# Antibody binding at a strand surface of RPB7

This site on RPB7, a subunit of eukaryotic RNA polymerase II, mixes exposed hydrophobic side chains with charged and polar ones. An antibody Fv has to cover the former without leaving the latter cut off from water and unpaired.

Target: MFFHVNLDHEILLHPRYFGPNLLQTVKQKLFSEVEGTCTGKYGFVVAVTTIDNIGVGLIQPGRGFVVYPVKYKAIVFRPFKGEVLEGIVTQVNKIGIFADIGPLSCFISKQSIPADMEFDSLSNPQCYKSKDEDAIIQVDDEIRIKIVGTRVDAKEIFAIGTLMDDYLGLIN

Starting Fv: VH: QVQLVQSGAEVKKPGASVKVSCKAFGYTSETYFMHWVRQAPGQGLEWVGWIFFWLDLYNYAQKFQGRVTMTRDTSISTAYMELSRLRSDDTAVYYCARSGPNFPGEIIWGQGTMVTVSS VL: DIQMTQSPSSVSASVGDRVTIACRASTSVRNRLNWYQQRPGKAPQLLIYAASNLKSGVPSRFSGSGSGTDFTLTINSLQPEDFATYYCQQDRYWPLTFGGGTKLEIK

Every structure and binding effect here comes from a computational prediction, not a measurement. Numbering runs sequentially along each chain. Antibody residues are marked heavy or light, and all others belong to the target.

## The heavy loops and the light-chain rim

Round 1 pairs heavy R98N with heavy N102D. The arginine has no stable target contact, and the asparagine grazes S105. Computed binding goes down, and the starting design stays. The variant cannot be placed reliably; its more negative charge may suit nearby target D100 and E156 poorly.

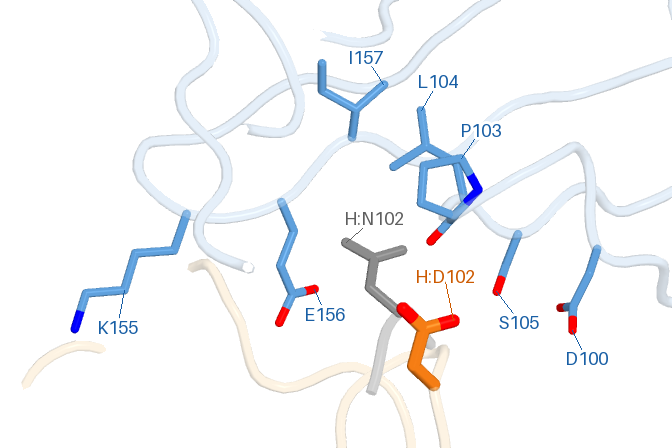
Heavy N102D overlaid on the earlier pose near target D100, S105 and E156, with the old side chain gray, the new one orange and target residues blue. Only one of the repeated predictions is pictured each time, with dashes for its possible hydrogen bonds; the text goes by what most predictions agree on, which may be fewer bonds.

Round 2 makes heavy W54L and light Y93F. The tryptophan lies against R151, F158 and I160, and the tyrosine against V139. The variant is predicted to bind far better and becomes the best design so far. Heavy L54 keeps R151 and F158, while light F93 adds P125. Heavy L55 now reaches R151 and F158, heavy N102 hydrogen-bonds to S105, and heavy P101 leaves F158. The smaller leucine may let its neighbours settle closer, and phenylalanine may suit the nonpolar rim, but their contributions cannot be separated.

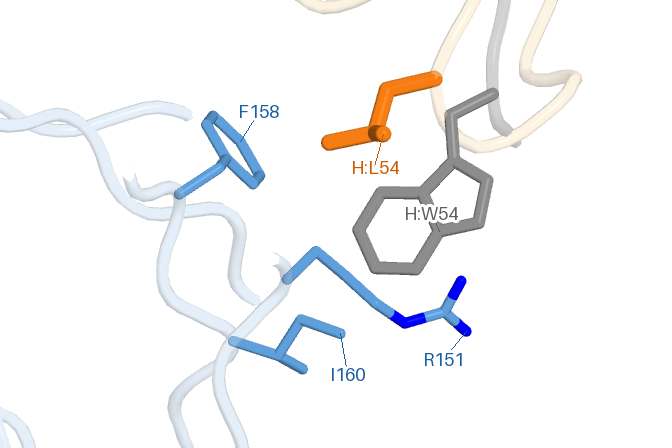
Heavy W54L beside target R151, F158 and I160.

In round 3, heavy N102I replaces a residue hydrogen-bonded to S105 and the P103 backbone, and light W94L replaces a ring resting on Q91. Computed binding falls sharply. No dependable pose emerges, though isoleucine's inability to make side-chain hydrogen bonds is a plausible cause.

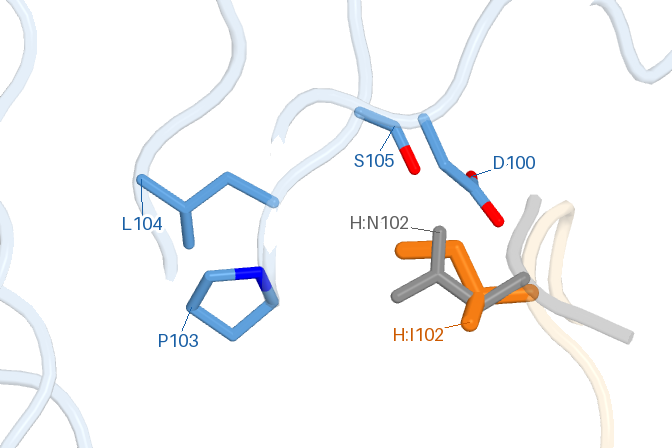
Heavy N102I overlaid on the earlier pose near target P103 and S105.

Round 4 combines heavy S29M, at a serine touching E156, with light R92K, at an arginine salt-bridged to D140. The pair is predicted to bind much worse. The pose is uncertain, so crowding by methionine and the shorter reach of lysine are only possibilities.

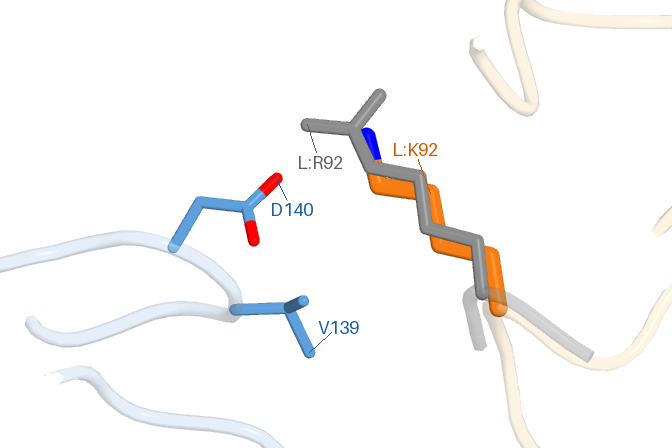
Light R92K overlaid on the earlier pose beside target V139 and D140.

## The acidic edge around D153 and E156

Round 5 introduces heavy T31V and heavy F103K. The threonine touches E156 and F158, while the phenylalanine has no lasting contact. Computed binding goes up, and both mutations carry forward. Valine keeps the same partners and lysine forms a salt bridge with E156, although heavy L55 loses R151 and heavy N102 loses its bond to S105. The new charge pair, a less polar surface against F158, or both could explain the gain.

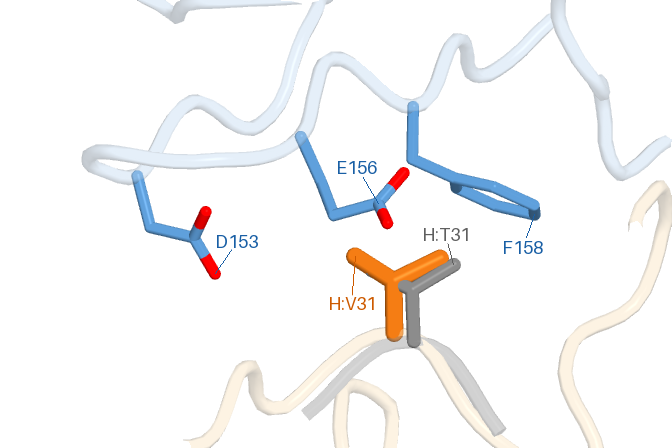
Heavy T31V among target D153, E156 and F158.

Round 6 tries heavy Y27W and heavy S29N, where tyrosine leans on K155 and serine hydrogen-bonds to D153. The result is a large drop in computed binding. Tryptophan finds no consistent partner, and asparagine touches D153 without the hydrogen bond. Either larger side chain may fit this edge poorly.

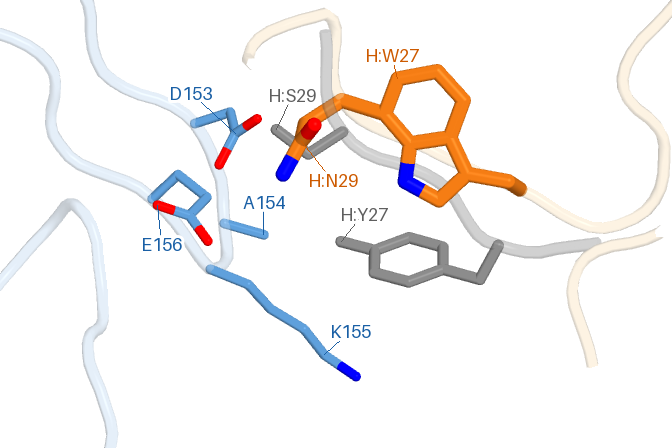
Heavy S29N and heavy Y27W near target D153, K155 and E156.

## The hydrophobic patch at I95 and F107

Round 7 makes heavy L57F and light F93M. The leucine sits against I95 and F107, and the phenylalanine against P125 and V139. This variant is predicted to bind far worse than the best design so far. With no trustworthy pose, the contacts cannot explain the loss.

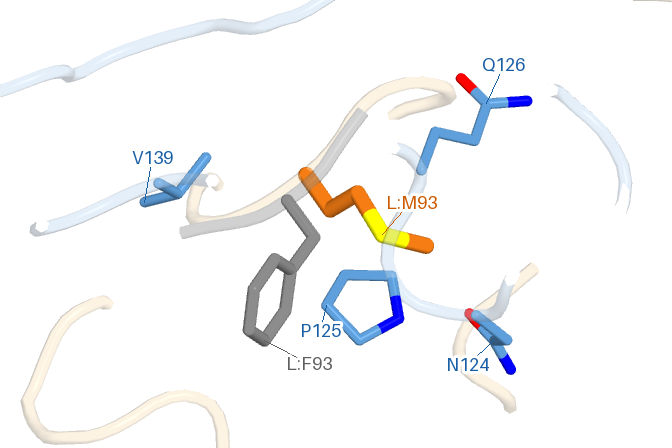
Light F93M overlaid on the earlier pose near target P125 and V139.

Round 8 changes the same leucine with heavy L57M and adds heavy N59S, at an asparagine that brushes Q91 and N93. Computed binding drops steeply. Methionine still meets I95 and F107, but serine holds no contact and heavy W50 loses F98. The packing across this loop may depend on precise side-chain shape.

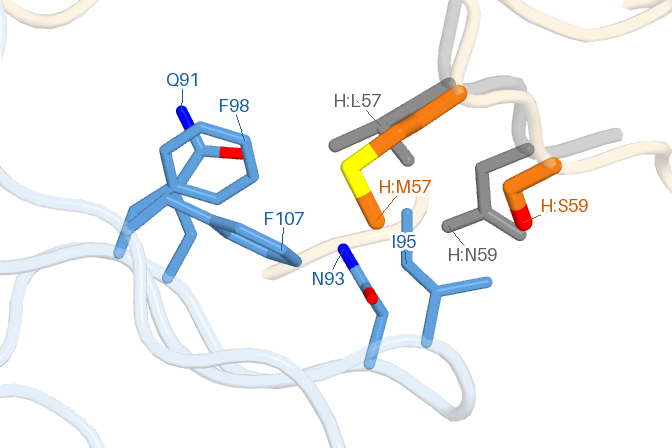
Heavy L57M and heavy N59S with target Q91, N93, I95 and F107.

Heavy Y27I and heavy L57Y, in round 9, alter the contact with K155 and that with I95 and F107. Predicted binding is much worse. The model settles on no clear arrangement; tyrosine may be too bulky for the leucine's place.

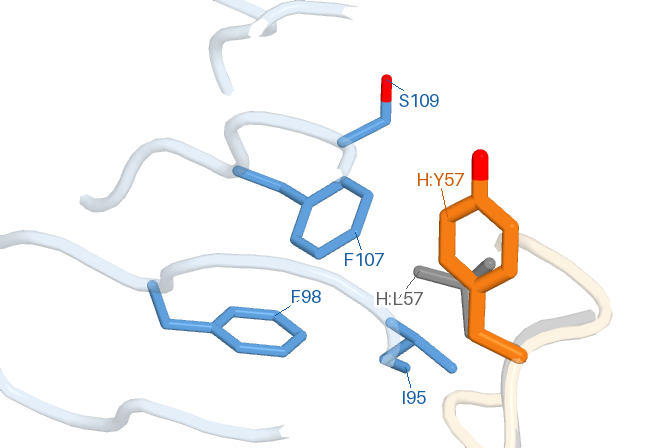
Heavy L57Y overlaid on the earlier pose beside target I95, F98 and F107.

Round 10 puts heavy L57F at that patch together with heavy S29G, at the serine bonded to D153. Computed binding goes far down, and the pose is unreliable. Both variants with this phenylalanine fare badly, suggesting a poor fit, though glycine also removes a hydrogen-bonding group.

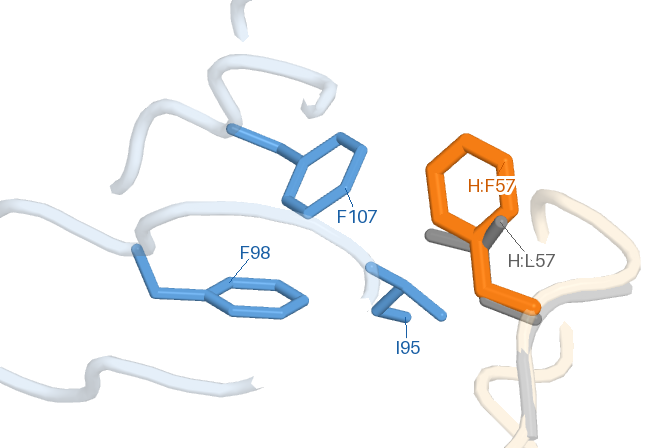
Heavy L57F with target I95, F98 and F107.

## Polar contacts at D153, D140 and Q91

Round 11 combines heavy S29D and light R30N. The serine hydrogen-bonds to D153, and the arginine lies along D140 in a salt bridge. The variant is predicted to bind far worse. Aspartate touches E156 and puts negative charge close to both it and D153, while asparagine offers D140 only a hydrogen bond. Repulsion is a likely contributor.

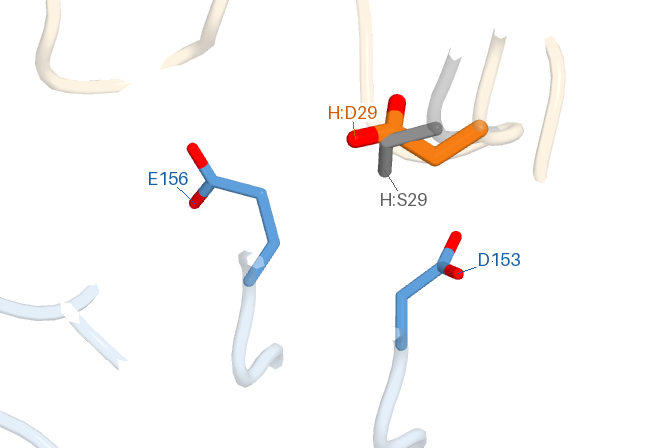
Heavy S29D beside target D153 and E156.

Round 12 replaces that arginine through light R30Y, and the tryptophan on Q91 through light W94Q. Computed binding is essentially unchanged, and neither mutation is kept. Tyrosine rests on D140, glutamine hydrogen-bonds to Q91, and heavy F33 gains contact with Q91. The lost salt bridge appears to be either dispensable or offset by these contacts.

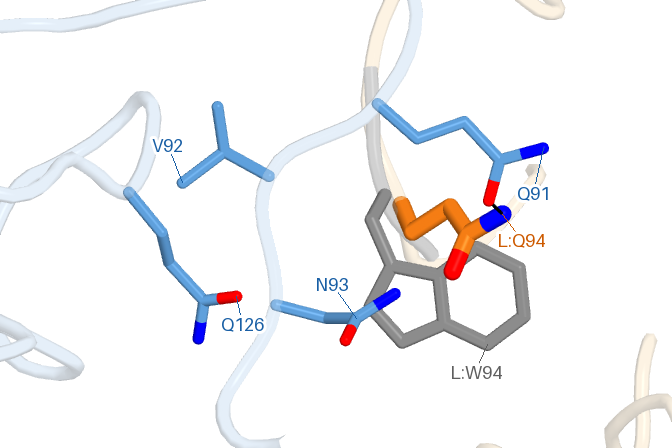
Light W94Q near target Q91, N93 and Q126.

## The central strands and their borders

In round 13, heavy F33M and heavy F52I replace two rings that touch F98, the second also meeting F158. There is a large fall in computed binding. No pose is convincing, but aliphatic side chains may cover the target's aromatic surface less well.

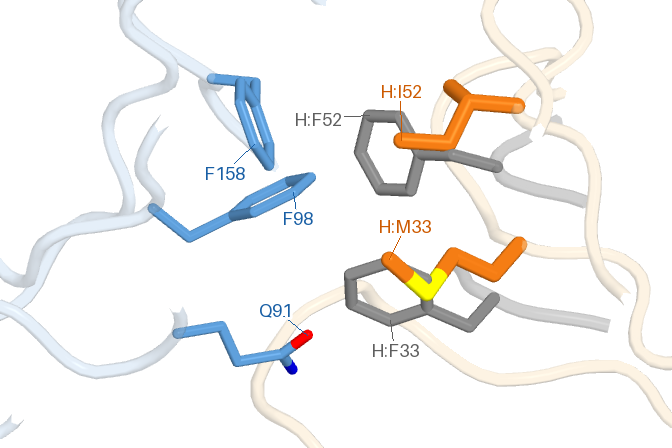
Heavy F52I and heavy F33M with target Q91, F98 and F158.

Round 14 pairs heavy G100R, at a glycine with no regular target contact, and light W94S, at the tryptophan on Q91. The variant is predicted to bind better and becomes the best design so far. Arginine takes over the E156 salt bridge from heavy K103. Serine makes no stable contact, but heavy F33 reaches Q91, and heavy N102 gains hydrogen bonds to the target backbone at G102 and L104. Heavy Y27 loses K155 and heavy W50 loses I95. The added charge and reduced bulk may together seat the loops more favourably.

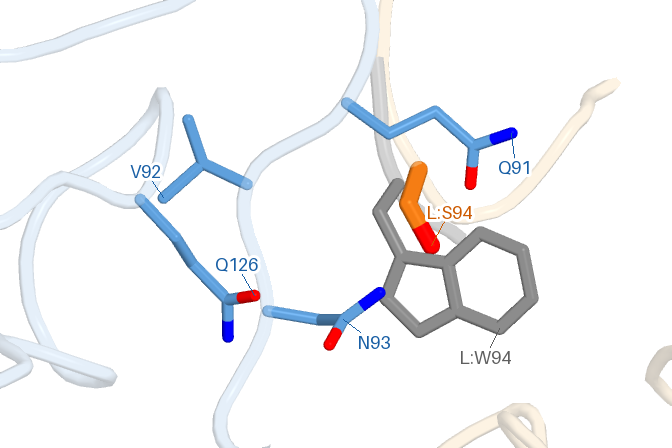
Light W94S near target Q91, N93 and Q126.

Round 15 makes heavy F52L, at the ring on F98 and F158, and heavy L57V, at the leucine on I95 and F107. Computed binding goes down sharply. The complex cannot be modelled with confidence; smaller side chains might leave gaps in the hydrophobic centre.

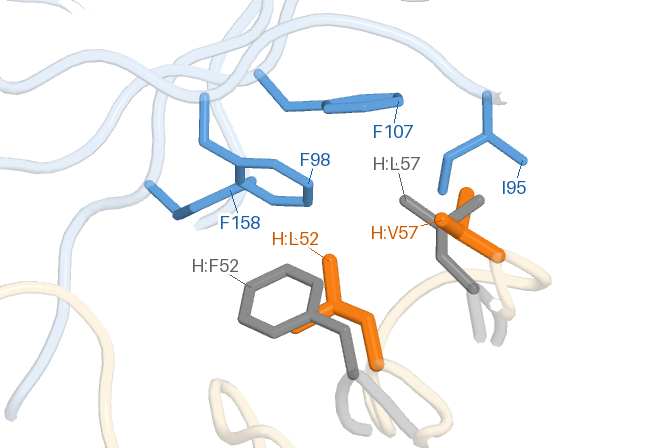
Heavy L57V and heavy F52L with target I95, F98, F107 and F158.

Round 16 tries heavy T28N and heavy S29R. The threonine skims D153 and K155, and the serine bonds to D153 and touches E156. Predicted binding is worse. Asparagine has no persistent partner, arginine forms a salt bridge with E156, and heavy W50 regains I95. Since heavy R100 already pairs with E156 in the best design so far, another arginine may not repay the lost D153 bond.

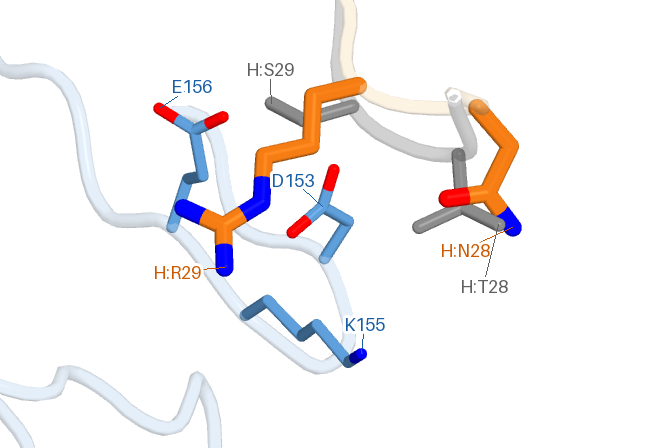
Heavy S29R and heavy T28N beside target D153, K155 and E156.

Round 17 introduces heavy P101L and heavy N102S. The proline touches S105, while the asparagine nestles against target D100, P103 and L104 and bonds to the backbone of G102, P103 and L104. Computed binding falls a long way. Leucine adds F98, and serine trades the backbone bonds for one to target D100. Heavy W50 gains I95 but loses its hydrogen bond and packing with Q91. The lost polar contacts probably outweigh the new packing.

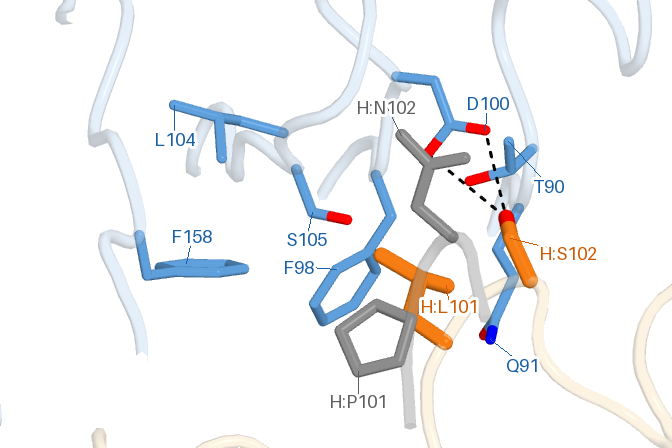
Heavy N102S and heavy P101L with target Q91, F98, D100, L104 and S105.

## The whole interface

The overall best is the round 14 design, predicted to bind far better than the start, with a confidently modelled interface. It carries heavy T31V, W54L, G100R and F103K, and light Y93F and W94S.

Final Fv: VH: QVQLVQSGAEVKKPGASVKVSCKAFGYTSEVYFMHWVRQAPGQGLEWVGWIFFLLDLYNYAQKFQGRVTMTRDTSISTAYMELSRLRSDDTAVYYCARSRPNKPGEIIWGQGTMVTVSS VL: DIQMTQSPSSVSASVGDRVTIACRASTSVRNRLNWYQQRPGKAPQLLIYAASNLKSGVPSRFSGSGSGTDFTLTINSLQPEDFATYYCQQDRFSPLTFGGGTKLEIK

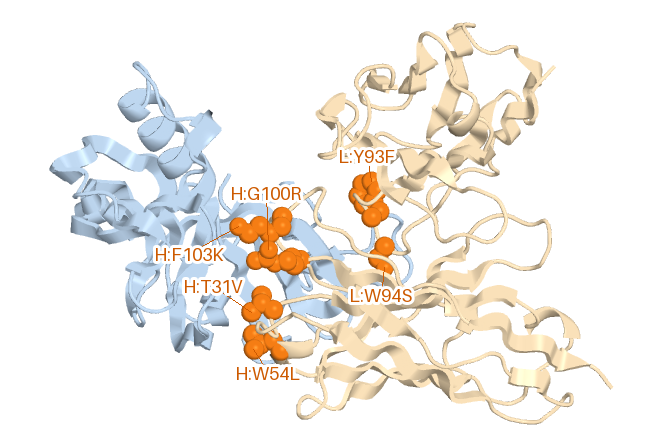
The final complex, with the target pale blue, the antibody pale orange and side chains that differ from the start as orange spheres.

Because mutations come in pairs, preferences at single positions are inferences. In the centre, the predictions favour aromatic rings at heavy 33, 50 and 52 around F98, and leucines at heavy 54, 55 and 57 across F158, F107 and I95. Heavy V31 on F158 and light F93 on P125 and V139 extend this nonpolar cover.

Around it, they favour a small hydrogen-bonding serine at heavy 29 for D153, a positive charge at heavy 100 or 103 for E156, and asparagine at heavy 102 for the target backbone. Light R30 and light R92 pair with D140, although the former seems replaceable, and light 94 needs no large ring.

The changes to avoid, judging by the predictions, are added negative charge near D153 and E156, replacement of heavy S29, heavy L57 or heavy N102, and loss of the central aromatic rings.